# Nanobody changes against a bacterial DUF1801 domain-containing protein

The binder covered a patch of the DUF1801 domain-containing protein where a loop bearing aspartates lay beside strand residues and a helical face of acidic and hydrophobic side chains. The binder was a nanobody of 119 residues, numbered sequentially rather than by an antibody scheme.

Target: MSDWRALSDALVHVIRRALPEAREEVKWKAPSFAVDGRHLVTLMRPKNGGARVVFHRGVDASDTKTGQRLLPDADRLVWATDQRAHVAFGTVAEVEEAAGWLEALCRDWVAALNQRGTDT

Starting design: EVQLVESGGGLVQPGGSLRLSCAASGFAFSFYRMSWVRQAPGKGLEWVATISSRSDTIDYVDSVKGRFTISRDNAKKSLYLQMNSLRAEDTAVYYCAKLEPFGTRIGSRGQGTLVTVSS

Predicted starting complex, target first:
């Protein structure tokens, strides 16, 4: 298990490549990435070690639990709601191996939210 | 470079069995859903089976349920298809396919391995 700072730095590096337009801030004592003023990707430090990348719509956005998940075939995501999910990493080596996968997921998350935001 | 190399195909009689293997390299195999797809002579591509990255969700086309078993070994970066009770209609080139993280899009597939089921 890599320590939090090492995991956080590795994850931030990957997410910056995927979302170069995002504004990086600290939320909940961890890095968070905002696109168009909404925090969509936020790191979380679990009590038991490792790191989570949390995909969401921000704290003030409506969400649902209908089972119609924003990315229905993204199987490594653990879903809390239709539009809030996370993936966990234990080591920097795992993050580096998964970098391409994580970059694609970040882009897909933002793209899916943009498509949903253009309804009506 | 993504590489997927299928093996284990051959000629087998109806009712027989074969085990297909796929060796993967050049990508984080343990993060991707994987599929077997097949193409019978003169026909389009048919989805056969999909396995999640951690093997906790598995789906099959109805025509192979109960006869085929998809599996993977993430440590060996390998995907497998155990084919039992083979029928002439299973004759096809079988392809190992890497799926993209979202949707049903195939990102890459190998060159395939031929399975011929004939008397």
């Amino acid at each position: 298990m890599s320590d939090w700072r090492a995991l956080s730095d590795a994850l931030v590096h990957v997410i910056r490549r995927a979302l170069p337009e995002a504004r990086e801030e600290v939320k909940w004592k961890a890095p968070s990435f905002a696109v168009d003023g909404r925090h969509l990707v936020t790191l979380m430090r679990p009590k038991n070690g490792g790191a989570r990348v949390v995909f969401h719509r921000g704290v003030d956005a409506s969400d649902t639990k209908t089972g119609q998940r924003l990315l229905p075939d993204a199987d490594r995501l653990v879903w809390a709601t239709d539009q809030r999910a996370h993936v966990a990493f234990g080591t920097v080596a795992e993050v580096e191996e998964a970098a391409g996968w994580l970059e694609a997921l970040c882009r897909d998350w933002v793209a899916a939210l943009n498509q949903r935001g253009t309804d009506t | 470079e993504v590489q997927l190399v299928e093996s284990g195909g051959g000629l087998v009689q109806p009712g027989g069995s074969l085990r297909l293997s796929c060796a993967a390299s050049g990508f984080a195999f343990s993060f991707y859903r994987m599929s077997w797809v097949r193409q019978a002579p003169g026909k389009g591509l048919e989805w056969v089976a999909t396995i999640s990255s951690r093997s906790d969700t598995i789906d099959y086309v109805d025509s192979v349920k109960g006869r085929f078993t998809i599996s993977r070994d993430n440590a060996k970066k390998s995907l497998y298809l155990q084919m039992n009770s083979l029928r002439a209609e299973d004759t096809a080139v079988y392809y190992c396919a890497k799926l993209e993280p979202f949707g049903t899009r195939i990102g890459s597939r190998g060159q395939g391995t031929l399975v011929t089921v004939s008397s």

Every structure and every effect on binding was a computed prediction, not a measurement.

At the start, CDR1 lay against target R76 and the helix around W101, CDR2 met target D75, and CDR3 reached target L71, P72 and D108. Each mutant was made from, and compared with, the best design so far, called the working design.

## S30F+Y32F+R33K+P101L

In CDR1, S30 had a backbone hydrogen bond with target R76, Y32 touched target W101, and R33 engaged target D73 and D75. In CDR3, P101 lay against target W101 and A104. The mutant was predicted to bind less tightly than the working design and was dropped. It could not be placed reliably on the target, leaving the cause unresolved.

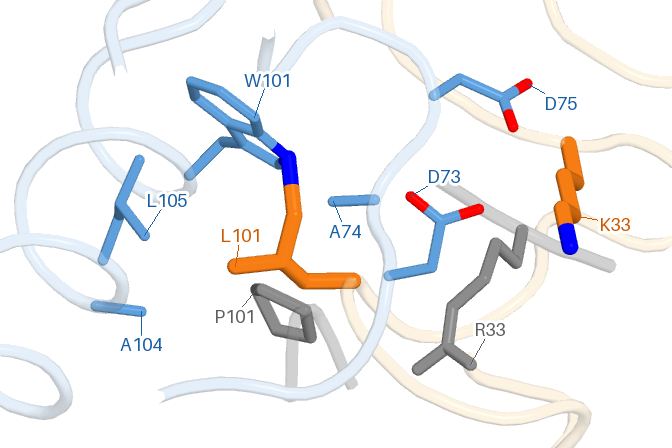
P101L and R33K near target D73, D75, W101 and A104, with old side chains gray, new ones orange and target residues blue. These views use one predicted model apiece and draw its polar contacts as dashes; the text follows the consensus of the predictions, so the two can differ.

## S52H

S52 in CDR2 rested against target D75. The S52H mutant was expected to show stronger binding than the working design, and it was carried forward. Histidine kept the contact and added a hydrogen bond to D75. Its longer side chain probably brought a donor within reach of the aspartate.

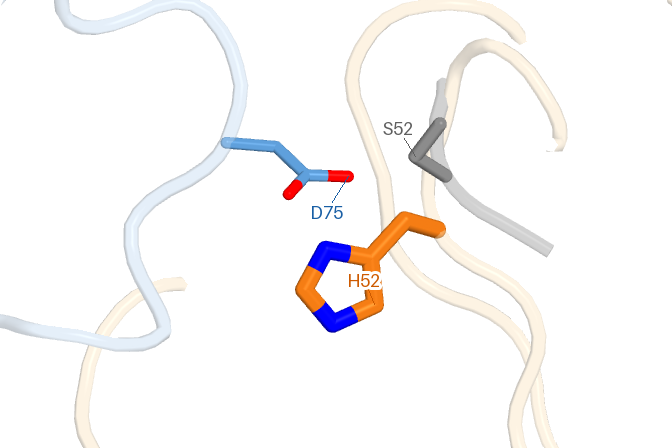
S52H beside target D75.

## R33Y+S53N+R54Q+F102T

R33 formed a salt bridge with target D73, S53 hydrogen-bonded to target D75, R54 sat near the like charge of target R76, and F102 touched target L71 and D108. This mutant was a far worse predicted binder than the working design and was discarded. No dependable binding geometry emerged. Disturbing all three CDRs may have outweighed any relief of repulsion at position 54.

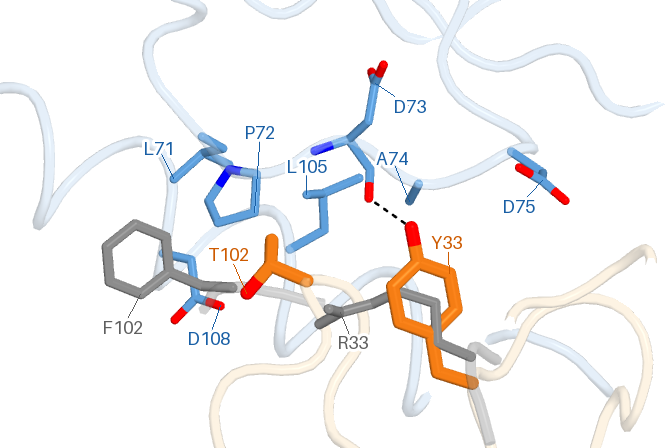
R33Y and F102T near target L71, D73, D75 and D108.

## P101M

Binder P101 touched target A104 and L105 and shared a backbone hydrogen bond with target A74. Relative to the working design, P101M strengthened the modelled association and was kept.

Methionine lay against target W101 instead, and binder F102 gained contact with target A74. Binder Y32 lost a hydrogen bond to the target W101 backbone, while R33 lost its hydrogen bond and packing with target D73. A flexible hydrophobic side chain against the tryptophan, perhaps with a freer CDR3 backbone, apparently repaid those losses.

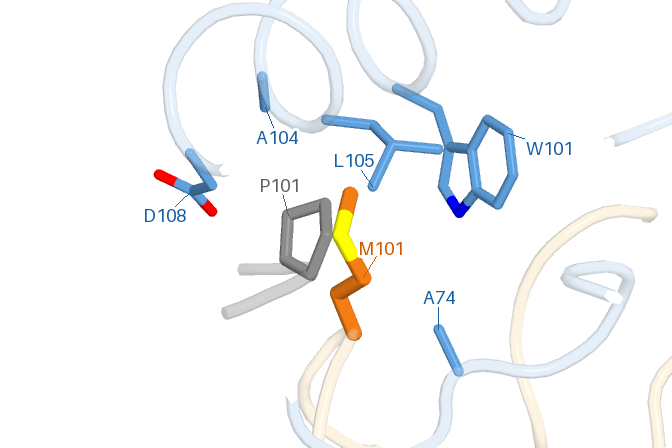
P101M among target A74, W101, A104 and L105.

## F102V

F102 in CDR3 spread across target L71, P72, D73, A74 and D108. In the modelled complex, F102V bound far less favorably than the working design, so phenylalanine stayed. Valine reached only P72, and a new contact between binder M101 and target A104 did not compensate. The short, branched side chain probably left much of the loop uncovered.

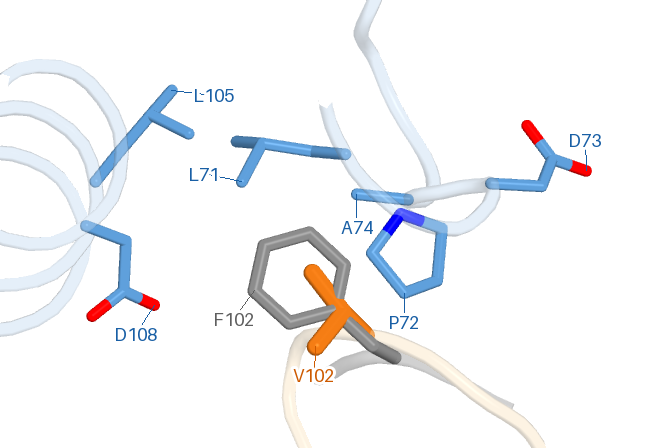
F102V beside target L71, P72, A74 and D108.

## S53N

S53 in CDR2 held target D75 through both backbone and side-chain hydrogen bonds. S53N was predicted to bind far less tightly than the working design and was set aside.

Asparagine kept the backbone bond and touched target D75 and R76, but the side-chain bond disappeared. Binder R54 lost its packing against R76, S30 exchanged its backbone bond to R76 for a side-chain bond, and binder K77 gained a salt bridge with target E97. The small serine hydroxyl seemed to fit D75 in a way the larger amide could not.

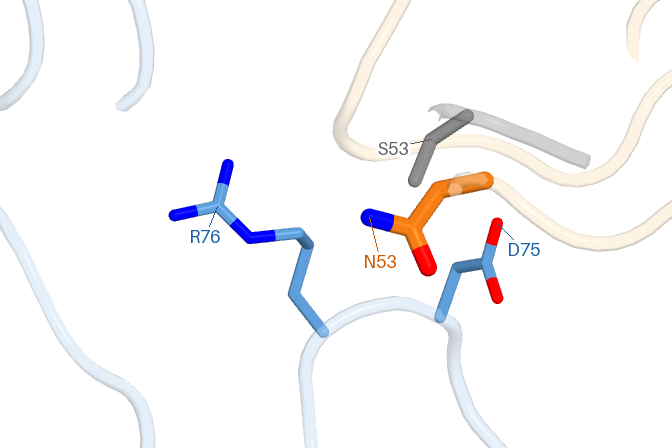
S53N beside target D75 and R76.

## F102I

This change again replaced the ring that spanned target L71 through A74 and D108. The mutant was expected to show much weaker binding than the working design and was not kept. Isoleucine touched only P72 and A74. Binder M101 gained target A104, but H52 lost its hydrogen bond to target D75. Together with valine, this suggested that hydrophobicity could not replace the reach and flat shape of a ring.

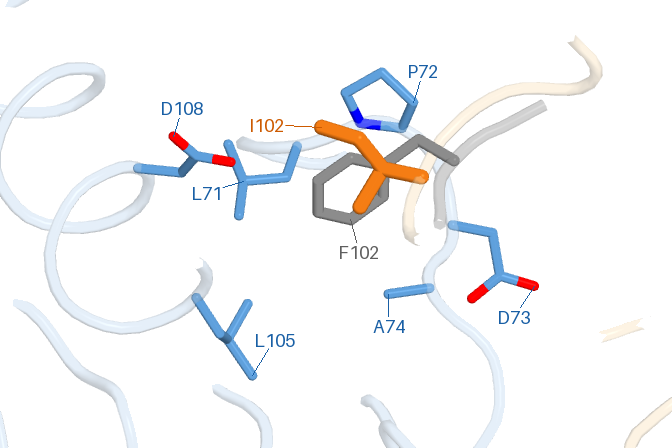
F102I beside target L71, P72, A74 and D108.

## F31T

F31 in CDR1 nestled among target R76, F89, E94, A98 and W101. F31T was a far worse predicted binder than the working design and was dropped. Its placement was too uncertain to assign contacts. Threonine was probably too small and polar to fill this largely hydrophobic pocket.

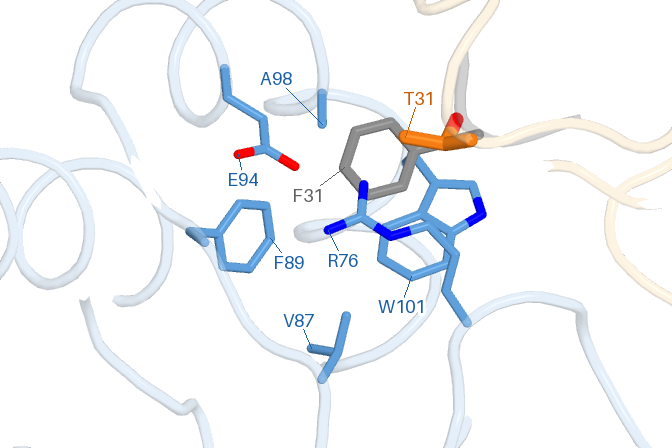
F31T among target R76, F89, E94, A98 and W101.

## A28K

A28 in CDR1 sat against the target helix at E97 and A98. Relative to the working design, A28K greatly weakened the computed association, and alanine was retained. No trustworthy arrangement of the complex resulted. Although nearby glutamates might have attracted lysine, this close approach to the helix may have left no room for it.

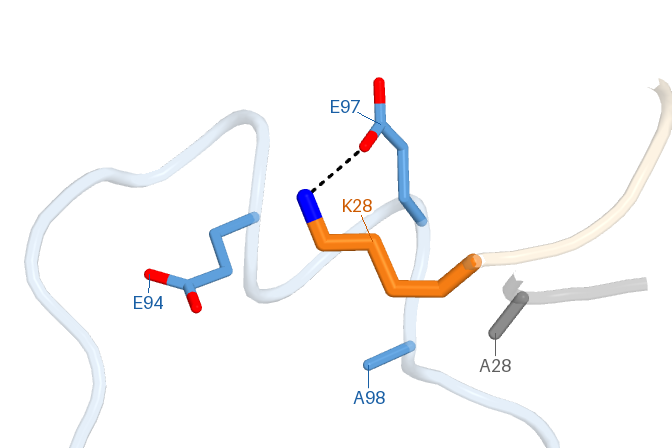
A28K near target E94, E97 and A98.

## S53D

This change replaced the serine hydroxyl that bonded to target D75 with a carboxylate. In the modelled complex, the mutant bound less favorably than the working design and was discarded.

Aspartate kept the backbone bond and formed a salt bridge with target R76, while binder K77 paired with target E97. However, it lost the side-chain bond and put negative charge beside D75. The salt bridges may explain why the penalty was milder than with asparagine.

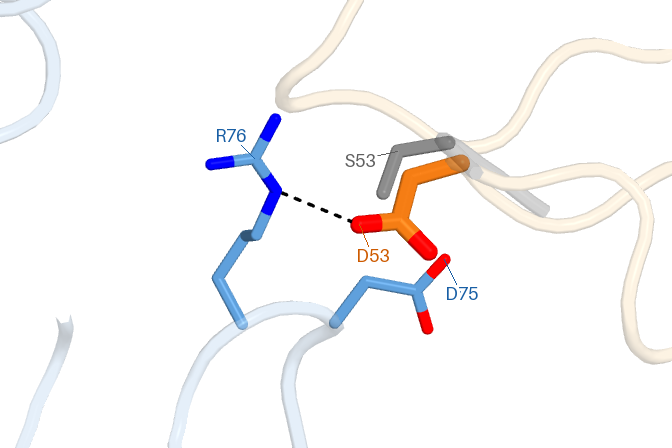
S53D beside target D75 and R76.

## F31Y+F102H

F31 occupied the pocket by target F89 and W101, and F102 covered the target loop and D108 without hydrogen bonding. The mutant was predicted to bind more tightly than the working design, and both changes were carried forward.

Tyrosine kept most pocket contacts, lost target E94 and made a backbone hydrogen bond with W101. Histidine touched target L71 and P72 and hydrogen-bonded to the P72 backbone and to D108. Elsewhere, R33 gained a salt bridge with target D75, S53 bonded to target R76, and M101 reached target A104, while A28 left target E97. A ring with polar nitrogens plausibly suited position 102, but neither change was tested alone.

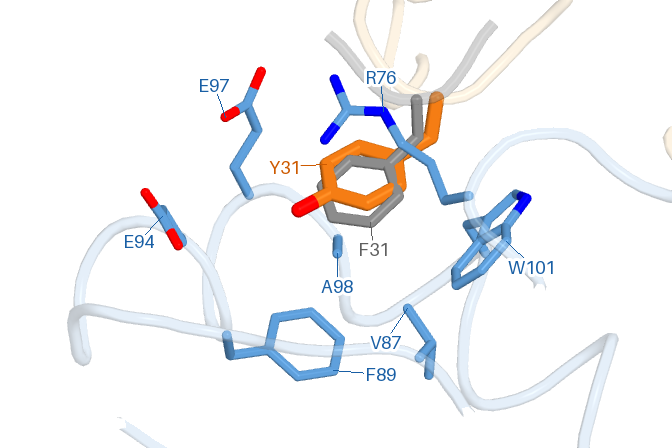
F31Y among target R76, F89, A98 and W101.

## R33E

R33 in CDR1 bonded to the backbone of target D73 and formed a salt bridge with target D75. R33E was expected to show much weaker binding than the working design and was rejected. Glutamate still touched D75 but made neither interaction, and binder H52 also lost its hydrogen bond to D75. Repulsion between the carboxylates was the likely cause.

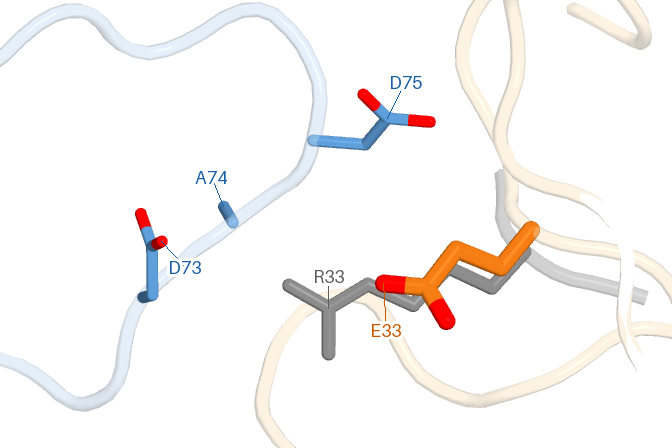
R33E beside target D73, A74 and D75.

## S53R

S53 now hydrogen-bonded to both target D75 and R76. S53R was a far worse predicted binder than the working design, so serine stayed. The mutant had no reliable position on the target. Arginine could in principle pair with D75, but its bulk and the neighbouring R76 probably opposed this. Amide, acid and base had all fared worse here, pointing to a need for a small hydroxyl side chain.

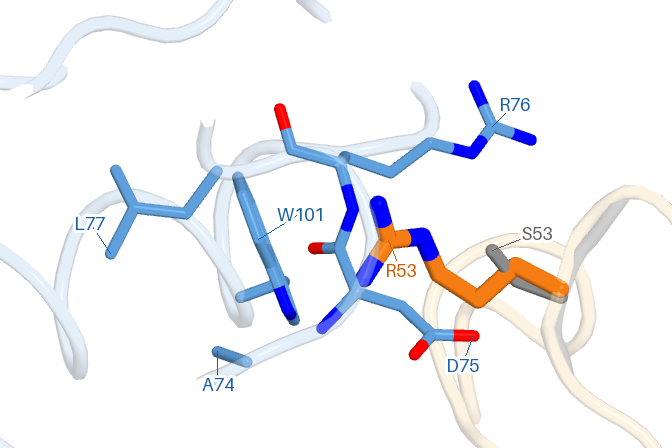
S53R laid onto the earlier design's pose, near target D75 and R76.

## S30E+Y31H+S53D+R54D

S30 bonded to target R76 and E97, Y31 filled the pocket, S53 held target D75 and R76, and R54 lay against R76 despite their like charges. Relative to the working design, these changes greatly weakened the predicted association and were dropped. New contacts could not be assigned with confidence. S53D had already been unfavorable alone, and the added acids may have been repelled by D75 and E97.

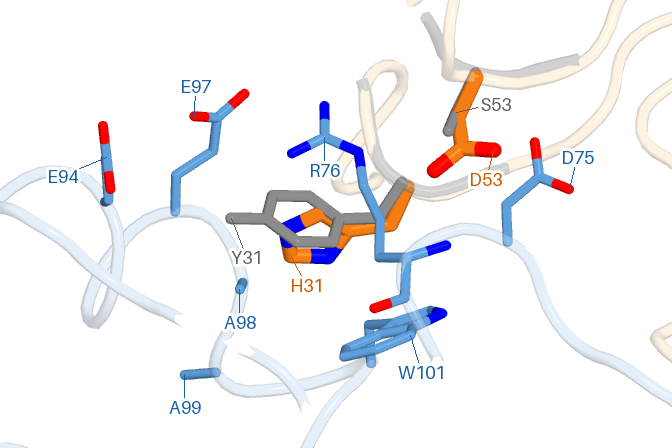
Y31H and S53D laid onto the earlier design's pose, near target D75, R76, E97 and W101.

## Y31F+Y32M+R33K+G107S

Y31 sat in the pocket, Y32 touched target W101, and R33 engaged target D73 and D75. G107 in CDR3 had no consistent target contact. In the modelled complex, the mutant bound more favorably than the working design and replaced it.

The restored F31 kept the pocket packing without the backbone bond to W101. M32 only grazed W101, K33 touched D75 without a salt bridge, and S107 made no lasting contact. Binder S53 lost its hydrogen bond to target R76. Meanwhile, target E97 gained packing from A28 and backbone hydrogen bonds from F29 and S30. A better seating of CDR1 on the helix may explain the gain, though no single change could be credited.

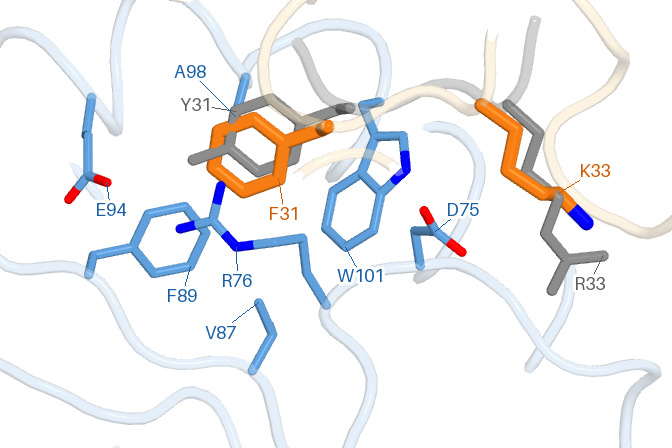
Y31F and R33K near target D75, R76, F89 and W101.

## H102R

H102 lay against target L71 and P72 and bonded to the P72 backbone and target D108. H102R was predicted to bind far less tightly than the working design and was not kept.

Arginine formed a salt bridge with D108 and touched target L71, D73 and A74, but lost P72. Binder S30 lost its backbone bond to target E97, H52 lost its bond to target D75, and binder D56 came near the like charge of D75. The long side chain probably shifted the binder at a cost greater than the salt bridge could repay.

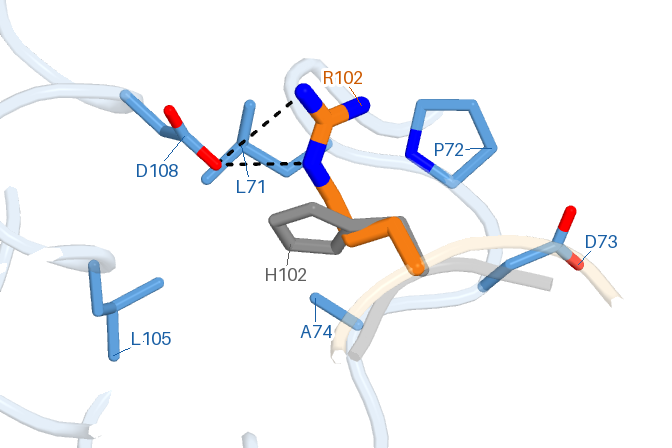
H102R beside target L71, P72, D73 and D108.

## The resulting design and what the predictions favored

The best design overall carried Y32M+R33K+S52H+P101M+F102H+G107S and was predicted to bind far better than the start, with a confidently modelled interface.

Final design: EVQLVESGGGLVQPGGSLRLSCAASGFAFSFMKMSWVRQAPGKGLEWVATIHSRSDTIDYVDSVKGRFTISRDNAKKSLYLQMNSLRAEDTAVYYCAKLEMHGTRISSRGQGTLVTVSS

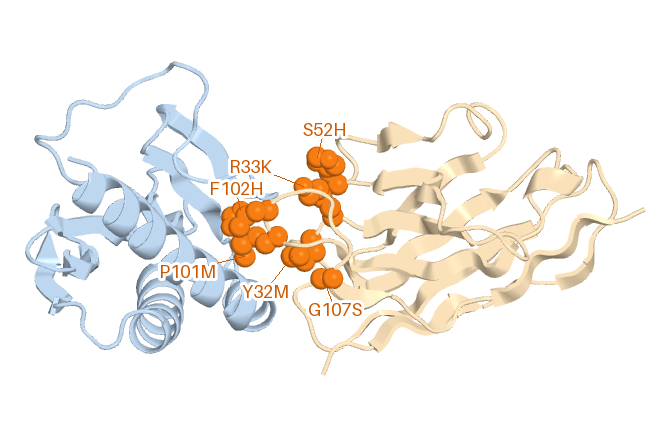
The whole final complex, with the target pale blue, the binder pale orange and side chains that differ from the start as orange spheres.

On the helical side of the site, the predictions favored a large aromatic ring at binder position 31, in the pocket by target F89 and W101, and methionine over proline at binder position 101. They also favored a small residue at 28, with the adjacent CDR1 backbone bonding to target E97.

Around target D75, they favored histidine at 52, serine at 53 and a basic residue at 33. At 102 they favored a flat ring, with histidine able to bond to both target P72 and D108.

The changes to avoid, by these predictions, were acids near target D75, larger side chains at 53, lysine at 28, and loss of the ring at 31 or 102. At both 53 and 102, a new salt bridge did not make up for losing a side chain that fitted.